User: How can a nanobody grip a surface where acidic side chains lie among hydrophobic patches and exposed loop backbone? The target is a glutaredoxin domain-containing protein from Bacillota.

Target: MQTRIADRKKFFKRKELHMKVVMYGTKACPDCVEAEEILKEKGIQYLYMEFSDNIGYLKRFLTLRDTNPIFDEVKENHWVGVPCFQFQDGSLSLDIDEVVKRAEEEA

Starting nanobody: QLQLVESGGGLVQAGGSMRLSCAASGSIEVSRVGWHRQAPGKQRELVAAIVRDRTDYDDSVKGRFTISRDNTKNTVYLQMNSLKVEDTAVYYCARALSIDGEWLYYWGQGTQVTVSS

Predicted starting complex, target first:
């Protein structure tokens, strides 16, 4: 009868990933563009605080960057530190693999 | 935070084969992971890398070495065939994270590979 071939079923019958995460970044950064593509491919629900849309998003990011030790090496090297991900429990990561792993664990 | 532990190195005769393993303490599914090597008195050089579905090899190892990844074990392998004396080096597993166009590397401790004639 009807066979439904969806991207989700090609991933070994994996359930749709259901995770809310906030992503800080900017479209001017290719790493941020790639990270957003990965979030979409994995079906991860996210809110994108894109800096060019609202200066308040950048201000929120800088507060996190200035108060969290995961940015110590970033600041030492004068990098921006994007993409940056914030989970619902408030914890931060610069690592897209951690975002994917946490989303899979909650599915 | 991510830890990488290499294993599988040792002594092997030229023409032989050896498999290196790199166990990661966390996910490496979507990021760039690779093997580098450093021979005495030389600079560390890329040998092979895997990122998502793409692989890349140094010309000196093409056709002889194969990189692969097992996401369920968070492990990357380097299968080395037709080994030559010049393949003798310390082999390092590395995970490269790209942050605003810059590479942040996480290195393993290294494993010695010695190829005897």
């Amino acid at each position: 009868m009807q066979t439904r071939i969806a991207d989700r079923k090609k991933f070994f019958k994996r359930k749709e990933l259901h995770m809310k995460v906030v992503m800080y970044g900017t479209k001017a950064c290719p790493d941020c563009v790639e990270a957003e593509e990965i979030l979409k491919e994995k079906g991860i629900q996210y809110l994108y605080m894109e800096f060019s849309d609202n200066i308040g998003y950048l201000k929120r990011f800088l507060t996190l960057r200035d108060t969290n030790p995961i940015f110590d090496e970033v600041k030492e090297n004068h990098w921006v530190g994007v993409p940056c991900f914030q989970f619902q429990d408030g914890s931060l990561s610069l690592d897209i693999d951690e975002v994917v792993k946490r989303a899979e664990e909650e599915a | 935070q991510l830890q990488l532990v290499e294993s599988g190195g040792g002594l092997v005769q030229a023409g032989g084969s050896m498999r290196l393993s790199c166990a990661a303490s966390g996910s490496i599914e979507v990021s760039r992971v690779g093997w580098h090597r450093q021979a005495p008195g030389k600079q560390r050089e890329l040998v092979a890398a895997i990122v998502r579905d793409r692989t890349d090899y140094d010309d000196s190892v093409k056709g002889r070495f194969t990189i692969s990844r097992d996401n369920t074990k968070n492990t990357v392998y380097l299968q080395m065939n037709s080994l030559k004396v010049e393949d003798t080096a310390v082999y390092y597993c590395a995970r490269a994270l790209s942050i605003d166009g810059e590479w942040l590397y996480y290195w393993g401790q290294g494993t010695q590979v010695t190829v005897s004639s």

Reply: It has to cover nonpolar surface while compensating the polar groups it takes out of water. All structures and binding effects here are computed predictions, not experimental findings. Each mutant is compared with the parent, the best design so far. Numbering is sequential along each chain, not by an antibody scheme.

User: What does Leu97Lys in CDR3 do?

Reply: It is expected to reduce affinity. The leucine rests against target Asp95. A lysine might seem a natural partner for that acid, but the mutant cannot be placed reliably, so contacts offer no explanation.

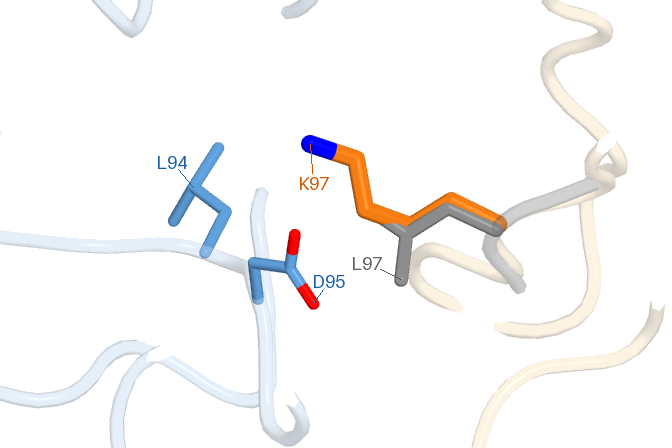
Leu97Lys beside target Leu94 and Asp95, with the old side chain gray, the new one orange and target residues blue. In every panel, a dashed line is a polar contact in that particular model; some don't hold up in repeat predictions, and the text doesn't count them.

User: And Asp100Glu, in the same loop?

Reply: Predicted affinity is far lower. Binder Asp100 hydrogen-bonds to the backbone of target Val80, Gly81 and Val82, while its own backbone bonds to target Asp31. An extra methylene may push the carboxylate out of register, though the mutant has no dependable structure to confirm this.

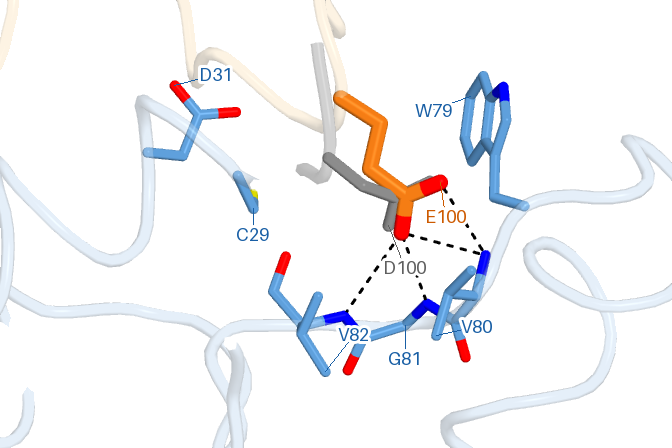
Asp100Glu with target Asp31, Val80, Gly81 and Val82.

User: What about its neighbor, with Ile99Lys?

Reply: This mutant is predicted to bind more weakly. The isoleucine lies against target Gly81 and Leu94, where a charge is plausibly costly to bury. Where the lysine would sit is uncertain.

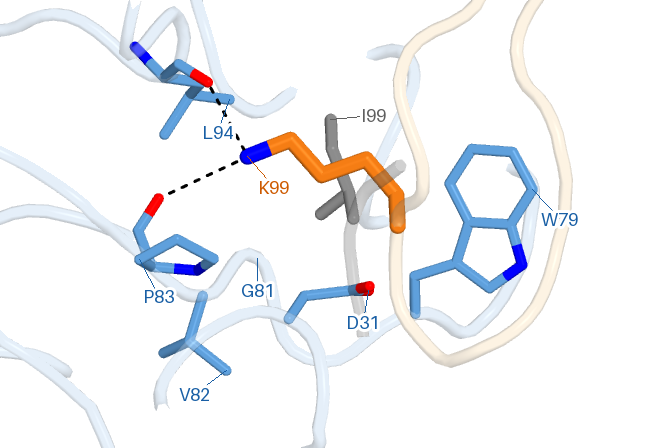
Ile99Lys with target Gly81, Val82 and Leu94.

User: How does Glu102Asn in CDR3 fare?

Reply: It is expected to enhance affinity and becomes the parent. The glutamate only leans on target Trp79, whereas the shorter, neutral amide also hydrogen-bonds to it. That bond may account for the gain, which comes even though binder Arg52 loses its salt bridge to target Glu34.

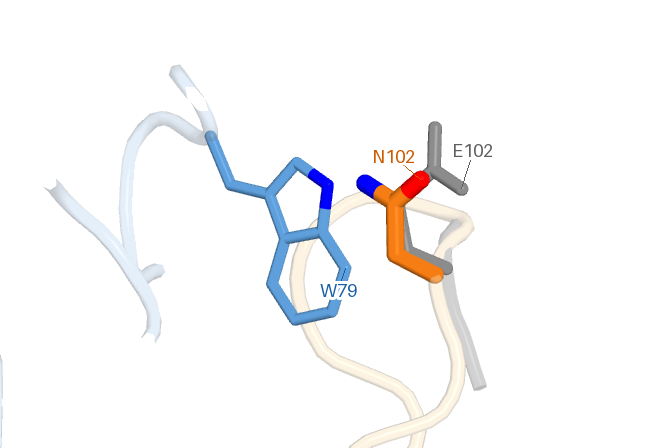
Glu102Asn beside target Trp79.

User: What if Glu29Asn and Val30Tyr in CDR1 come together with Trp103Tyr in CDR3?

Reply: Predicted affinity is far higher, and all three are carried forward. Binder Asn29 gives up a salt bridge to target Lys42 but removes a negative charge near target Glu104. Binder Tyr30 still touches target Ile38 and Asp97, and exchanges target Ile96 for Val100. Both positions keep their backbone bonds to target Asp97, while binder residue 103 only grazes target Trp79 either way. Less repulsion and a larger ring against the helices could both help, but no single mutation can take the credit.

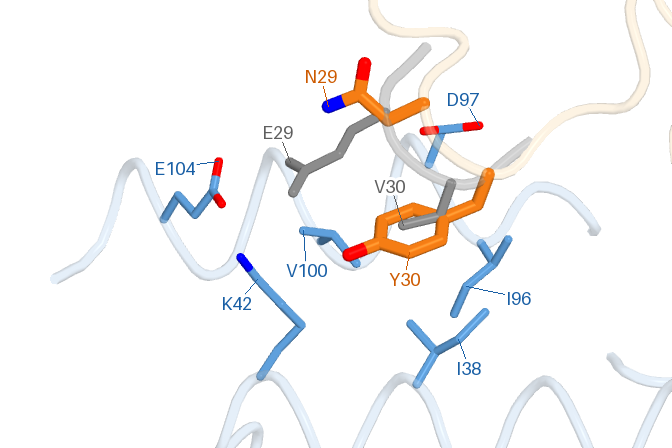
Val30Tyr and Glu29Asn with target Ile38, Lys42, Asp97, Val100 and Glu104.

User: What follows from Asn102Val?

Reply: The mutant is predicted to bind far more weakly. Valine still touches target Trp79, but its side chain cannot hydrogen-bond, and binder Asp100 also loses packing against target Val82. This supports the idea that the asparagine's polar contact matters.

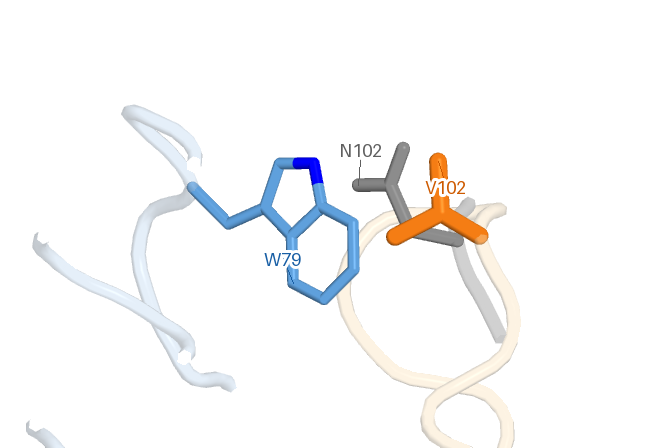
Asn102Val beside target Trp79.

User: And Ser27Thr in CDR1?

Reply: Predicted affinity is about the same, so the parent stays. Threonine keeps the serine's contact with target Asp97 but drops the hydrogen bond, suggesting that this bond contributes little.

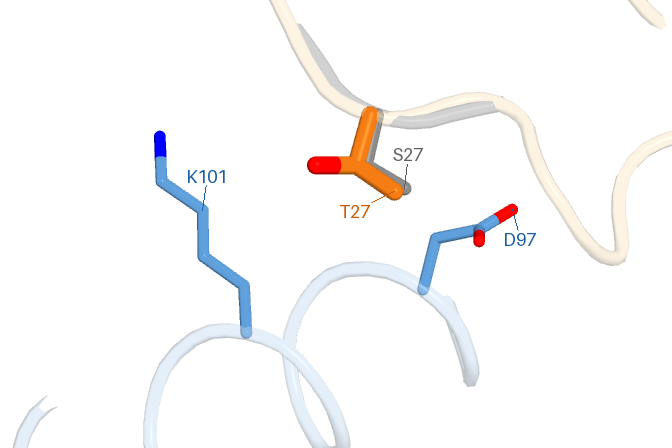
Ser27Thr with target Asp97 and Lys101.

User: What does Arg95Lys in CDR3 do?

Reply: It is superior by the score and joins the parent. Both cations form salt bridges with target Asp95 and Asp97, as suits this acidic pair. Binder Tyr30 stops packing against target Asp97, but the contacts do not explain the preference for lysine.

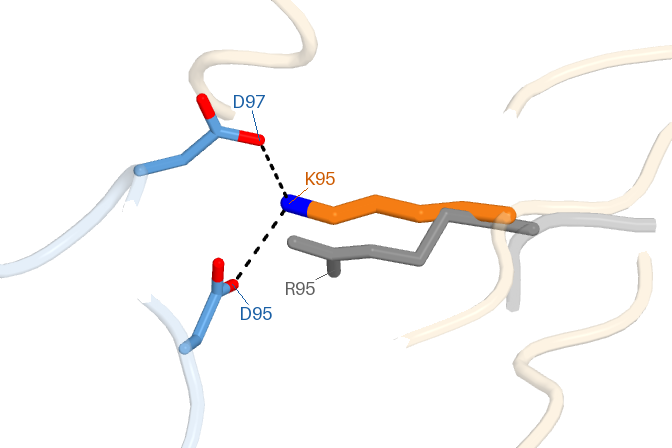
Arg95Lys with target Asp95 and Asp97.

User: How about Asp100Arg?

Reply: It is expected to reduce affinity sharply. The aspartate's whole hydrogen-bond network disappears, and the arginine rests on target Pro30 instead. Binder Ile99 also leaves target Gly81 and Leu94. A long cation probably cannot fit where the small carboxylate meets the backbone, and new contacts elsewhere do not appear to compensate.

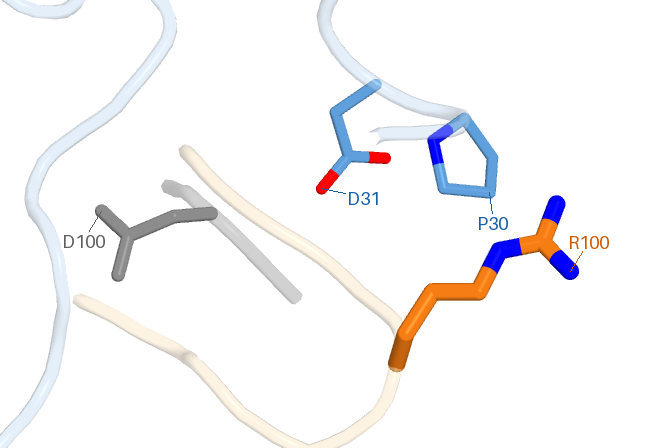
Asp100Arg near target Pro30 and Asp31, with the old binder laid onto the new pose.

User: And Leu97Val?

Reply: Predicted affinity is lower. In this parent the leucine reaches both target Leu94 and Asp95, while the shorter valine reaches only the latter. Losing the hydrophobic partner is the likely cost.

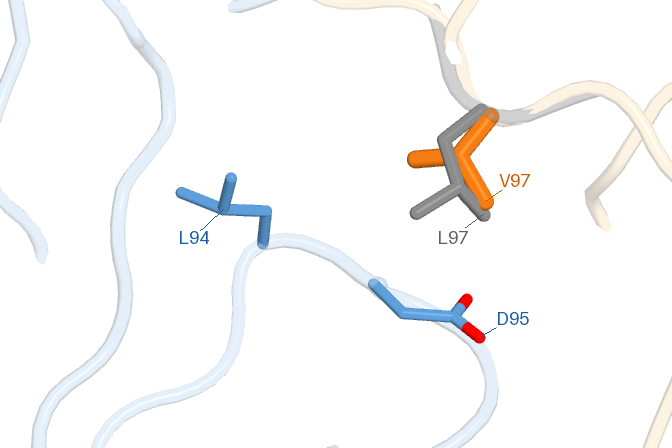
Leu97Val with target Leu94 and Asp95.

User: What about Ser27Arg and Asp100Tyr combined with Arg52Lys in CDR2?

Reply: The combination is inferior by the score. Binder Arg27 trades a hydrogen bond to target Asp97 for contact with target Lys101 and a salt bridge to target Glu104. Binder Lys52 pairs with target Glu34 instead of Glu41. Binder Tyr100 keeps its main-chain bonds and adds packing against target Ala28 and Cys29, but lacks the aspartate's side-chain bonds, and binder Ile99 shifts to target Trp79 and Val82. The missing bonds are a plausible cause, though this mutant cannot isolate it.

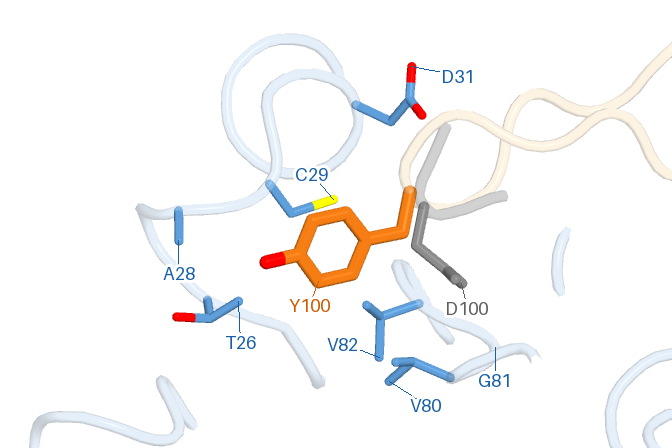
Asp100Tyr with target Ala28, Cys29, Asp31, Val80 and Val82.

User: How do Tyr30Val, Asn102Gln and Leu104Pro fare together?

Reply: This mutant is predicted to bind far more weakly. Binder Val30 loses target Ile38 and Lys42, touching target Ile96 and Asp97 instead. Binder Gln102 loses the hydrogen bond to target Trp79, perhaps because its amide reaches too far. Binder Pro104 loses target Glu73 and may constrain CDR3. Any of these could contribute.

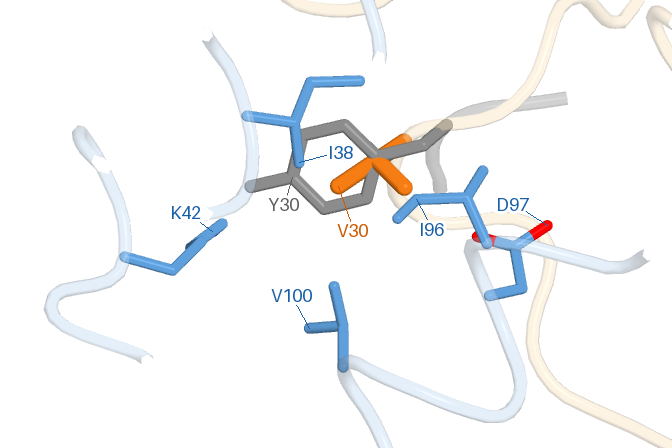
Tyr30Val with target Ile38, Lys42, Ile96, Asp97 and Val100.

User: What happens with Ile99Asn?

Reply: Predicted affinity is much lower. The asparagine gains hydrogen bonds to the backbone of target Val82 and Pro83 but abandons target Leu94, and binder Asp100 loses its bonds to target Val80 and Gly81. Taken with the lysine mutant, this suggests that a hydrophobic residue here helps seat the loop.

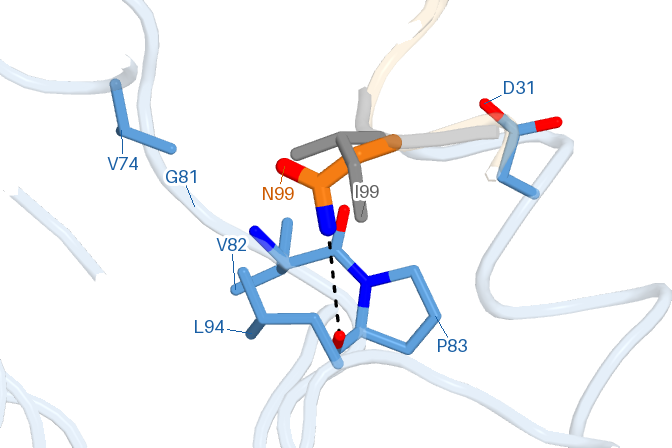
Ile99Asn with target Gly81, Val82, Pro83 and Leu94.

User: And Ser27Arg alone?

Reply: It is about level by the score and is not kept. The salt bridge to target Glu104 and contact with target Lys101 again replace the hydrogen bond to target Asp97. The earlier triple mutant containing it therefore probably suffers from Arg52Lys, Asp100Tyr or both.

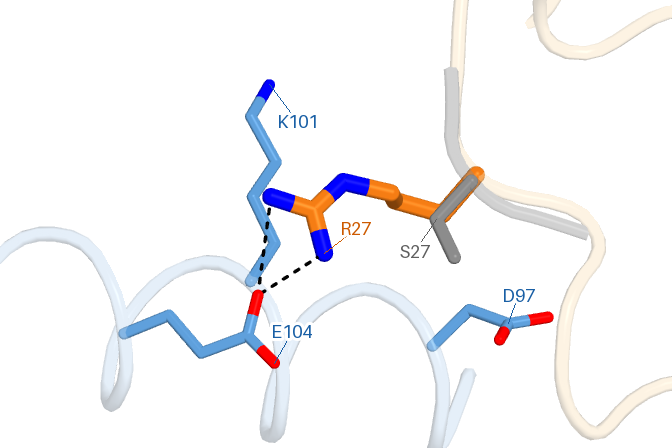
Ser27Arg with target Asp97, Lys101 and Glu104.

User: What does Tyr103Phe do?

Reply: Predicted affinity is essentially unchanged, and the tyrosine stays. Either ring merely brushes target Trp79, so the hydroxyl seems to have little role at the interface.

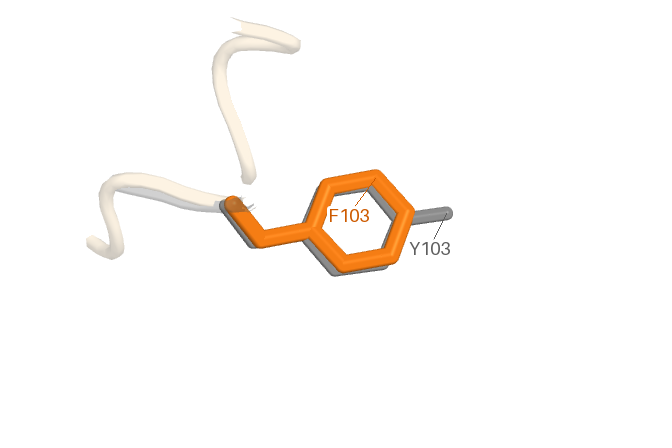
Tyr103Phe, with no target residue close enough to draw.

User: What about Tyr30Asp, Lys95Arg and Asp100Ser together?

Reply: They are expected to reduce affinity greatly. Binder Asp30 gains a salt bridge to target Lys42, but loses target Val100 and brings a like charge near target Asp97. Binder Arg95 keeps both salt bridges, though it reverses a favorable mutation. Binder Ser100 still bonds to target Gly81 and Val82, but loses the bond to target Val80 and packing against both valines. Their separate costs are unknown.

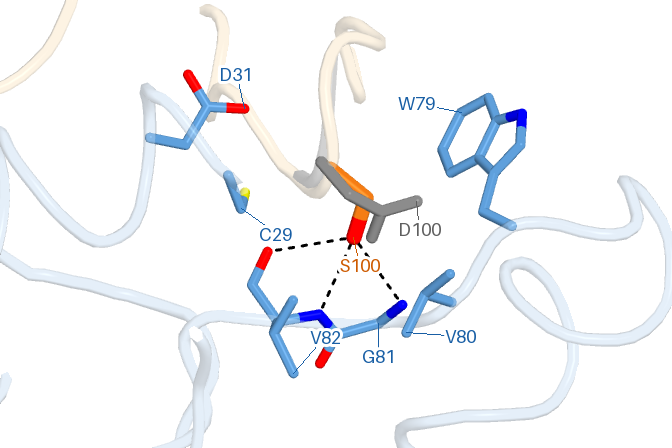
Asp100Ser with target Asp31, Val80, Gly81 and Val82.

User: And Tyr30Phe?

Reply: It is predicted to bind about as tightly, so the parent stands. Phenylalanine covers the same target residues, Ile38, Lys42 and Val100, and keeps the backbone bond to target Asp97. The ring appears sufficient without the hydroxyl.

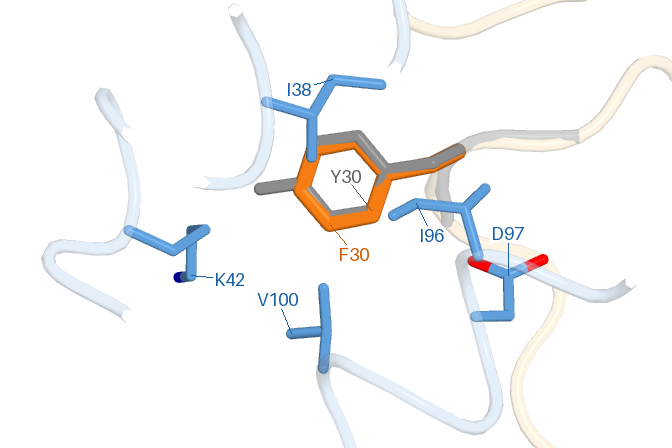
Tyr30Phe with target Ile38, Lys42, Asp97 and Val100.

User: Which design ranks highest overall?

Reply: The one carrying Glu29Asn, Val30Tyr, Arg95Lys, Glu102Asn and Trp103Tyr. Its predicted affinity is far higher than that of the start, and its interface is modelled with confidence.

Final nanobody: QLQLVESGGGLVQAGGSMRLSCAASGSINYSRVGWHRQAPGKQRELVAAIVRDRTDYDDSVKGRFTISRDNTKNTVYLQMNSLKVEDTAVYYCAKALSIDGNYLYYWGQGTQVTVSS

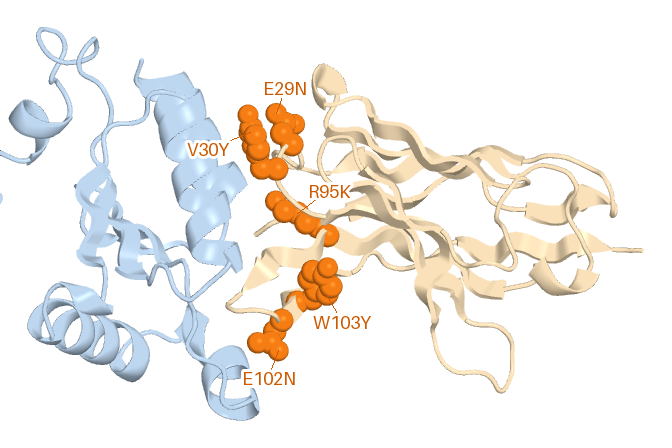
The final complex, with the target pale blue, the binder pale orange and side chains that differ from the start as orange spheres.

User: So what does this target want from a binder?

Reply: In CDR3, the predictions favor a short carboxylate, Asp100, against the backbone of target Val80 to Val82, with hydrophobic Leu97 and Ile99 covering target Leu94. They favor a small amide at binder position 102 to hydrogen-bond with target Trp79, and lysine over arginine at binder position 95 to meet target Asp95 and Asp97.

In CDR1, whose backbone bonds to target Asp97, the favored design has neutral Asn29 and an aromatic ring at position 30, although the evidence for their benefit comes from combined mutations. In CDR2, Arg52 and Arg54 pair with target Glu41 and Glu34, respectively. Binder positions 27 and 103 tolerate the replacements tried.

On the binder, the predictions argue against lengthening Asp100 or reversing its charge, polar or charged residues at 99, lysine or a shorter side chain at 97, and valine at 102. Despite the site's acidity, none of the mutants that introduce a new lysine or arginine in place of a neutral or acidic residue has higher predicted affinity, so local fit appears to matter more than overall charge.